The surface this nanobody covers has two parts: a helix bearing acidic, hydrophobic and basic side chains, and a neighboring patch of strands and loops where tryptophans lie among polar residues. It belongs to a START-like domain-containing protein from Bacteroidales.

The target sequence is: MERKQFQKEYPLKNVSRTALWRLISMPGGLTEWFCDKVTVDHDFYTFTWNGNQQTAKLITKHQDERIKFQWEEDEGTKHFFEMSIAKLELTGMVELIVKDVADTDDVDDSIVLWDSLIERLKRKLGLN

The starting nanobody is: EVQLVESGGGLVQAGGSLRLSCVASGIINGLAFVAWYRQPPGNERDWVATIFSSDNIYADSVKGRFTVSRDNAKNTLYLQMNSLEPEDTATYYCWDARRSIWGQGTLVTVSS

The two are predicted to dock like this:
Amino acid sequence: MERKQFQKEYPLKNVSRTALWRLISMPGGLTEWFCDKVTVDHDFYTFTWNGNQQTAKLITKHQDERIKFQWEEDEGTKHFFEMSIAKLELTGMVELIVKDVADTDDVDDSIVLWDSLIERLKRKLGLN
Amino acid sequence: EVQLVESGGGLVQAGGSLRLSCVASGIINGLAFVAWYRQPPGNERDWVATIFSSDNIYADSVKGRFTVSRDNAKNTLYLQMNSLEPEDTATYYCWDARRSIWGQGTLVTVSS
């Protein structure tokens, strides 16, 4: 099955770059919205969903800017997931940019799943 | 090889309830990043719910009526559907997004 990269942008009203960075980069922040638990051993982040664990290697971390991971099962491929923070020049809003990979036929379903996760993130930030 | 199998679908009258199951088989422990979707006849798939240990997330159309839960010992995800309406008629799927695995689906028909 062919895998495709996709990107989704989420403009966030009234959010500081620093507050968003904590939620997307730190174990304590990620457990508020993205998953149930995160443990870190060197560059390996083990995420828990519903009692089941998946481990990713941290590939890139630029403070207040972006964080990029590769799942262990994707080792040796160009498949990553990444979250980054940008500032929209026209509105001054902070924007969360998600890049991920899915089978070509599942990209739309993956985006909807990310939308549900970002709704959880917005609730943690006190947004509507 | 990991497979997802849904069950529990059937015919039910409006106002009724059904409980769907999604069982993972294979050598990999449990379901990781799993959600329920549904496909009404002749329409595209719609997201229904995403399960976490707590604070599950639901589509607006099912909030208050549907509840997800999990039995880790059985590698099973559940969808409890209450107060069913004819518009809930669909084939219901579970999806493991990380593994890109869909179940075969279980048909739910809600008669008026």
């Amino acid at each position: 099955m062919e895998r495709k990269q996709f990107q989704k942008e989420y403009p966030l009203k009234n959010v500081s770059r620093t507050a968003l960075w904590r939620l997307i980069s730190m174990p304590g922040g990620l457990t508020e919205w993205f998953c149930d638990k995160v443990t870190v051993d060197h560059d390996f982040y083990t995420f828990t969903w519903n009692g089941n664990q998946q481990t990713a290697k941290l590939i890139t971390k630029h403070q207040d800017e972006r964080i990029k991971f590769q799942w262990e099962e994707d080792e040796g491929t160009k498949h990553f997931f990444e979250m980054s923070i940008a500032k929209l020049e026209l509105t001054g809003m902070v924007e969360l940019i998600v890049k991920d990979v899915a089978d070509t036929d599942d990209v739309d379903d993956s985006i909807v799943l990310w939308d549900s996760l970002i709704e959880r993130l917005k609730r943690k930030l006190g947004l509507n | 090889e990991v497979q997802l199998v849904e069950s529990g679908g059937g015919l039910v009258q409006a106002g009724g309830s059904l409980r769907l199951s999604c069982v993972a088989s294979g050598i990999i422990n449990g379901l990781a990043f799993v959600a329920w979707y549904r496909q009404p006849p002749g329409n595209e798939r719609d997201w229904v719910a995403t399960i976490f240990s707590s604070d599950n997330i639901y589509a607006d159309s099912v909030k208050g009526r549907f509840t997800v839960s999990r039995d880790n010992a059985k590698n099973t995800l559940y969808l409890q559907m209450n107060s069913l309406e004819p518009e809930d008629t669909a084939t219901y799927y579970c999806w493991d997004a990380r593994r890109s695995i869909w179940g075969q689906g279980t048909l739910v028909t809600v008669s008026s």

Numbering is sequential along each chain, not by an antibody scheme. Every structure and outcome here comes from prediction, and no affinity is measured. Each step makes one or two replacements in the incumbent, the best design so far, and is compared with it.

What happens when F33V shrinks a side chain in the binder's CDR1? The design ranks lower. Phe33 rests against the target's Trp49, Leu113 and Leu117, whereas valine reaches only Trp49, and binder Leu31 loses its backbone hydrogen bond to target Asn52. Valine probably fills this hydrophobic patch too sparsely.

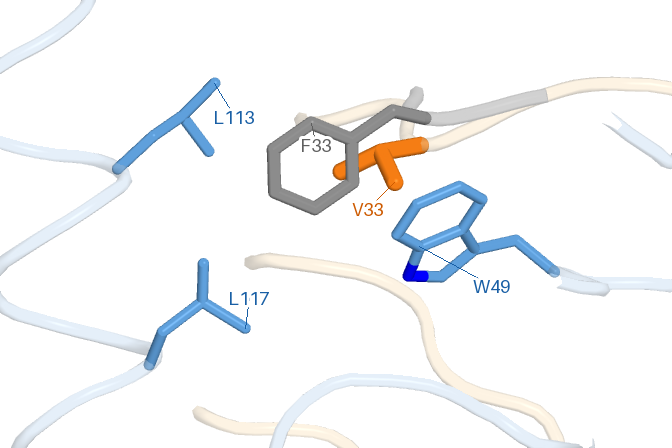
F33V beside target Trp49, Leu113 and Leu117, with the old side chain gray, the new one orange and target residues blue. Here and below, any dashes link polar atoms that lie close in one sampled model; a bond that most other predictions lack is treated as absent in the text.

How does CDR1 take L31P together with A35Y? Predicted binding is sharply reduced. Binder Leu31 has a backbone hydrogen bond to target Asn52 and Ala35 only grazes target Leu113, but the variant cannot be placed reliably. Proline may distort the loop, or tyrosine may crowd its surroundings; the pair cannot tell us which.

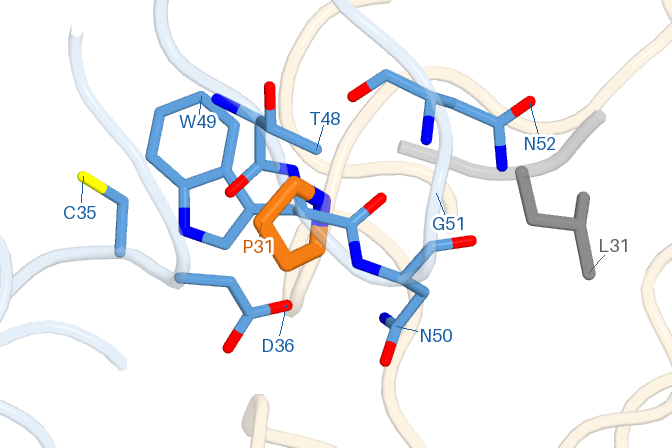
L31P, with the variant laid onto the earlier pose, near target Cys35, Asp36 and Thr48 through Asn52.

What about reversing a charge in CDR2 with D55K? This is a large predicted loss. Asp55 forms a salt bridge with target Arg120, and with lysine no dependable pose emerges. A likely reason is that attraction to the basic part of the helix turns into repulsion.

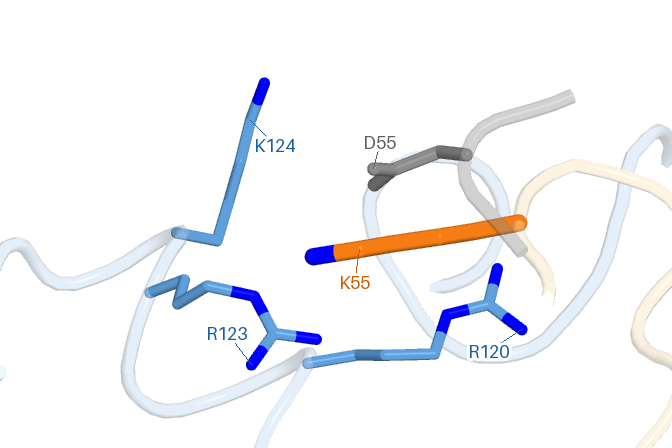
D55K with target Arg120, Arg123 and Lys124.

Does S53Y, also in CDR2, change the ranking? It does, downward. Serine's hydrogen bond to target Asp36 gives way to a backbone hydrogen bond and packing against the same residue, while binder Thr50 loses contact with target Leu113. The bulky ring may nudge the loop away from the helix.

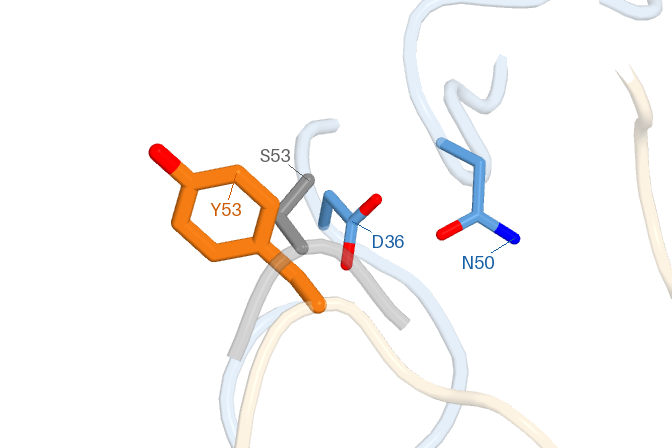
S53Y next to target Asp36 and Asn50.

Suppose we return to CDR1 with F33L: what then? Predicted binding is improved, and this design becomes the incumbent. Leucine keeps the target's Trp49 and Leu113 while giving up Leu117, and binder Ile57 gains contact with target Arg123. An aromatic ring is evidently dispensable here, and fit may matter more than reach.

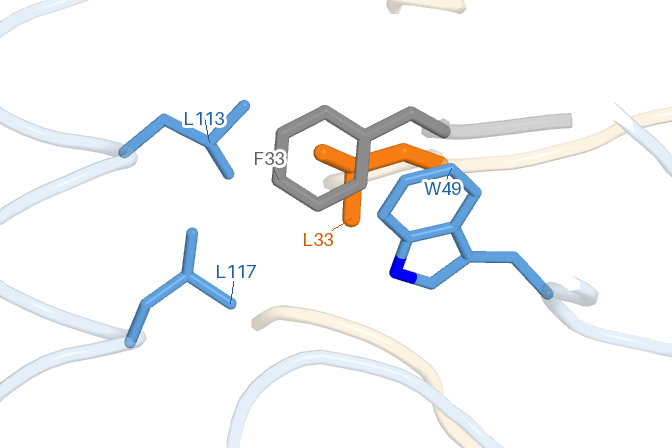
F33L among target Trp49, Leu113 and Leu117.

With Leu33 in place, what do F52I in CDR2 and R98N in CDR3 bring? They bring a predicted gain, and both are carried forward. Like the phenylalanine before it, Ile52 lies against target Cys35, Trp49, Leu117 and Arg120. Asn98 gives up arginine's contact with target Trp49, keeps Gln54 and Trp71, and adds a hydrogen bond to Gln54.

Elsewhere, binder Ala32 now meets target Trp49, binder Arg45 gains a salt bridge to target Asp106, and several backbone hydrogen bonds rearrange. Smaller side chains may let the surfaces settle together, but neither replacement can be credited alone.

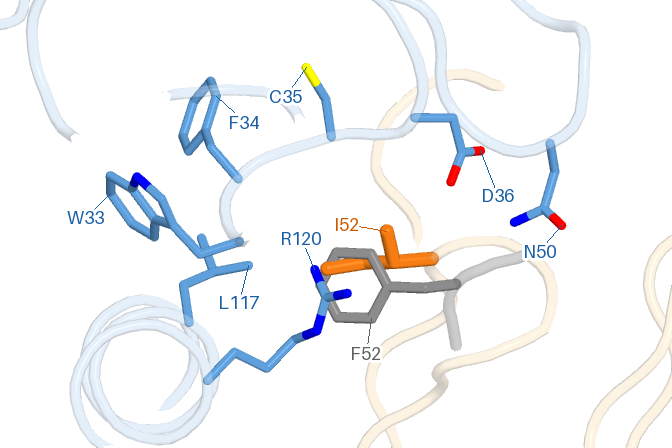
F52I with nearby target residues, including Cys35, Asn50, Leu117 and Arg120.

What does R99L do in CDR3? It is computed to be strongly unfavorable. Arg99 makes a salt bridge with target Glu73 and a hydrogen bond to the backbone of target Gln53. A leucine side chain can make neither and finds no lasting contact, which probably explains the loss.

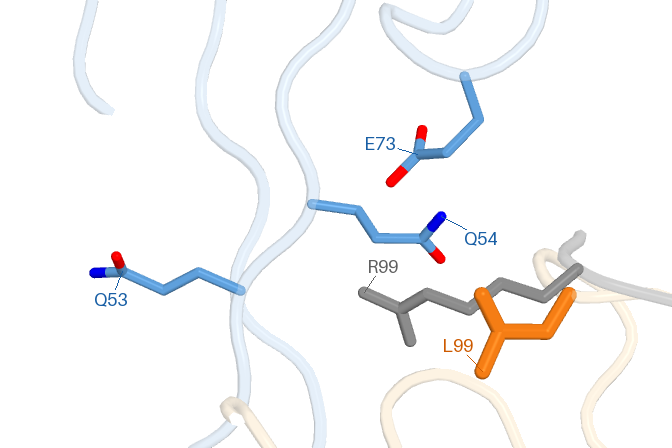
R99L near target Gln53, Gln54 and Glu73.

How do two conservative replacements fare, L31V in CDR1 and S100T in CDR3? The pair ranks far lower. Val31 retains the backbone hydrogen bond to target Asn52, and Thr100, like serine, only brushes target Arg3 and Asp103. Binder Ser53 even gains a hydrogen bond to target Asp36. The contacts do not explain this result.

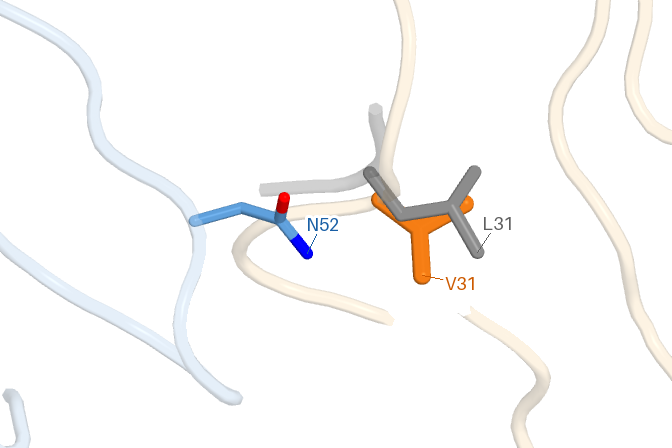
L31V beside target Asn52.

And if binder position 99 gets a small polar residue, through R99T? Predicted binding is greatly reduced. Threonine loses the links to target Gln53 and Glu73 and holds no stable contact. Binder Arg45 also loses its salt bridges to target Asp106 and Asp109, although binder Asp55 gains one to target Arg123. Taken with the leucine result, this suggests that the position needs arginine's length, its charge, or both.

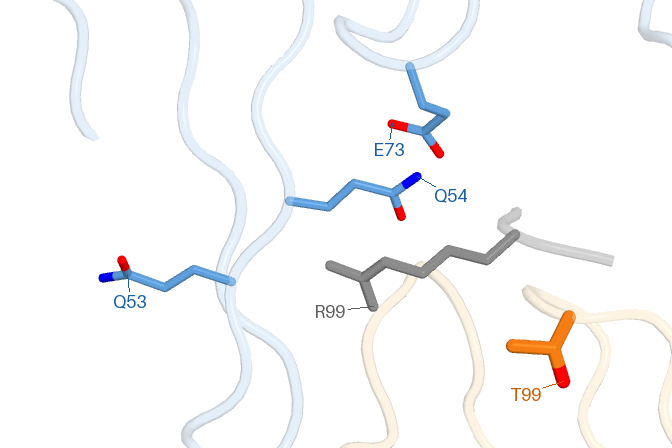
R99T near target Gln53, Gln54 and Glu73.

What comes of trimming a CDR2 side chain with I57A? The replacement is predicted to be harmful. Ile57 lies across target Ser116 and Arg120, while alanine scarcely reaches Ser116, and binder Ile52 loses target Cys35. A methyl group seems too short to cover this stretch of helix.

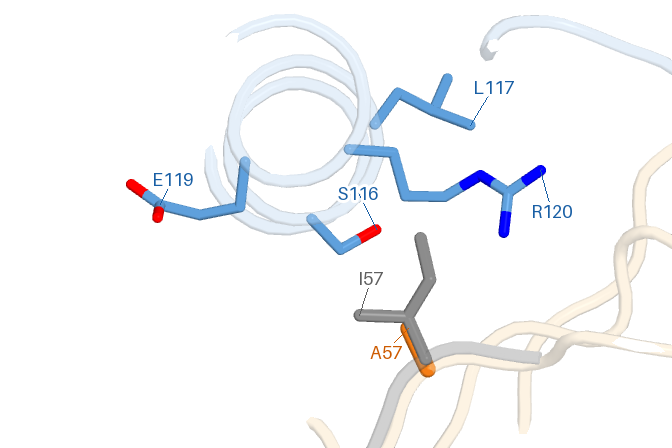
I57A against target Ser116, Leu117, Glu119 and Arg120.

What if the same position takes a charge, with I57E? The design ranks higher and becomes the incumbent. Glutamate preserves the packing against target Ser116 and Arg120 and adds salt bridges to Arg120 and Arg123. Its methylene groups appear to supply the coverage that alanine lacks, while its carboxylate complements the arginines. That seems to outweigh losses nearby, including binder Ser53's backbone hydrogen bond to target Asn50.

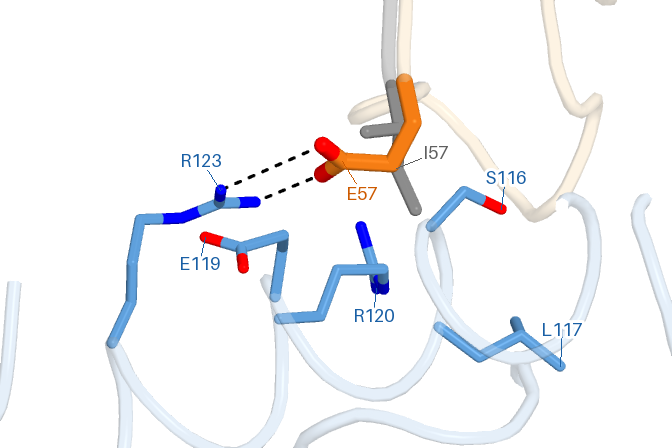
I57E against target Ser116, Leu117, Glu119, Arg120 and Arg123.

Keeping Glu57, where do L31F and L33V in CDR1 leave us? They leave us with a large predicted loss. Binder residue 31 only skims target Asn52 before and after, and Val33 this time touches both target Trp49 and Leu113, as leucine does. Contacts shift in the framework, where Arg45 loses target Asp106 and Trp47 loses target Ser116. Valine's earlier showing makes it a suspect, but the local contacts give no clear cause, and Phe31 may contribute.

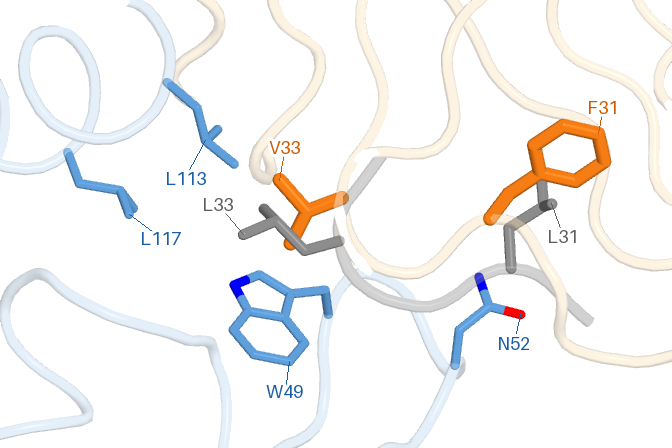
L33V and L31F with target Trp49, Asn52, Leu113 and Leu117.

What follows from I52M in CDR2 with N98R, which restores the original CDR3 residue? The combination is computed to be very unfavorable. Met52 touches the same target residues as isoleucine but lacks its main-chain hydrogen bond with target Asn50. Arg98 lies against target Trp49, Gln54 and Trp71 without asparagine's hydrogen bond to Gln54, and its neighbor Arg99 loses the salt bridge to target Glu73. The missing polar contacts are a plausible cause, though either replacement could be responsible.

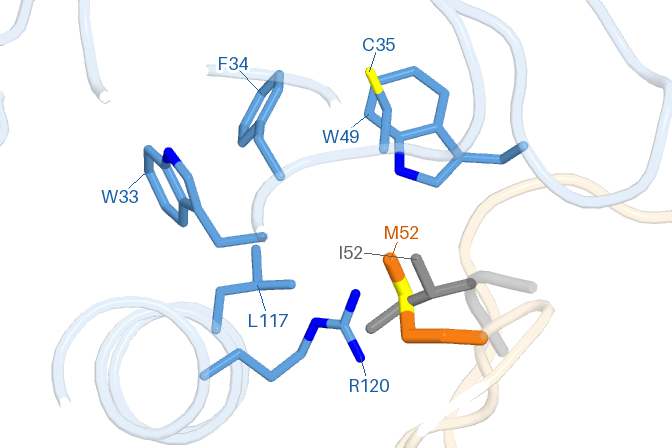
I52M with nearby target residues, including Cys35, Trp49, Leu117 and Arg120.

How much do I28L in CDR1 and T50S in CDR2 matter? Together they are predicted to be very harmful. Ile28 has only a glancing contact with target Glu73, and leucine has no persistent one. Ser50 keeps the hydrogen bond to target Ser116 but loses threonine's packing against Leu113. The missing methyl group may count, although this step does not isolate it, and binder Trp47, Glu57 and Arg70 also lose contacts.

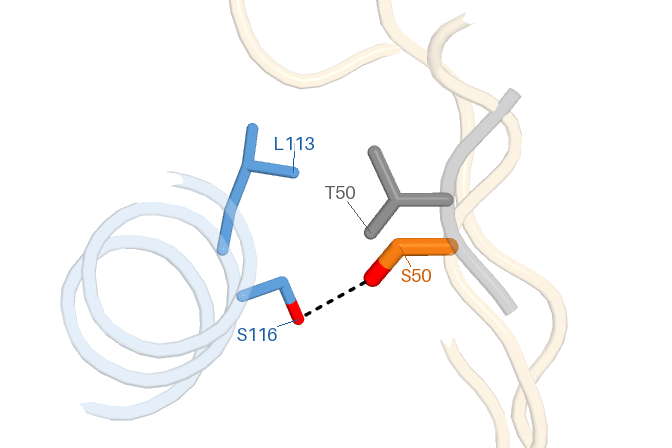
T50S beside target Leu113 and Ser116.

What happens when I52R puts a charge into CDR2 and N98I puts a hydrophobic residue into CDR3? The variant ranks far below the incumbent. The nanobody is modelled in a different pose: Arg52 leaves the patch around target Trp49 and Leu117 to pair with target Glu9 and Glu95, and Ile98 trades target Gln54 and Trp71 for Glu65, Ser84 and Ala86. Presumably one or both new side chains suit the original site poorly.

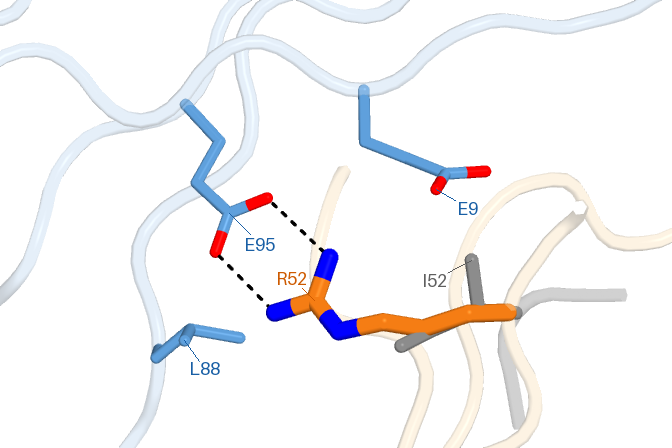
I52R, with the old binder laid onto the new pose, near target Glu9, Leu88 and Glu95.

How does CDR1 respond to L33T? Predicted binding is much reduced. Leu33 sits against target Trp49 and Leu113, whereas the threonine variant has no trustworthy placement. Threonine is short and branched like valine, and its hydroxyl is probably a further liability on a hydrophobic patch.

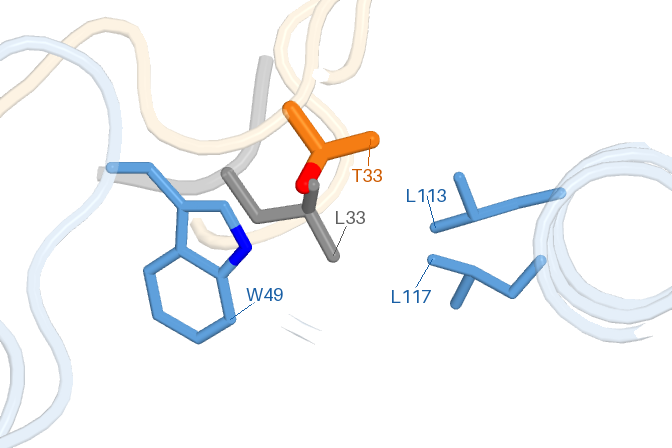
L33T with target Trp49, Leu113 and Leu117.

The best design overall therefore carries F33L, F52I, I57E and R98N. It ranks far higher than the start, and its interface is predicted with confidence.

Its sequence is: EVQLVESGGGLVQAGGSLRLSCVASGIINGLALVAWYRQPPGNERDWVATIISSDNEYADSVKGRFTVSRDNAKNTLYLQMNSLEPEDTATYYCWDANRSIWGQGTLVTVSS

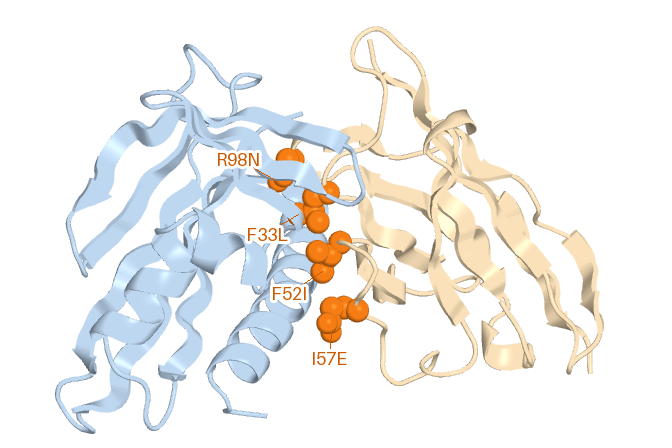
The whole final complex, with the target pale blue, the binder pale orange and side chains that differ from the start as orange spheres.

So what does this target want from a binder? On the hydrophobic patch formed by its Trp49, Leu113 and Leu117, the predictions favor medium-sized aliphatic side chains: leucine at binder position 33 and isoleucine at 52. The evidence for Ile52 is shared with binder Asn98, which hydrogen-bonds to target Gln54. Around that patch they favor complementary charges, with binder Asp55 and Glu57 facing the target's Arg120 and Arg123, and binder Arg99 reaching target Glu73.

The modelled interface also rests on binder Tyr37, Arg45, Trp95 and Trp102 around target Asp106 and Asp109, and on binder Trp47 and Thr50 near target Ser116, though none of these is tested alone. The predictions disfavor valine or threonine at binder position 33, tyrosine at 53, lysine at 55, alanine at 57, and shorter, uncharged residues at 99. Even conservative replacements deserve caution, since some pairs bring large predicted losses while leaving their own contacts almost unchanged.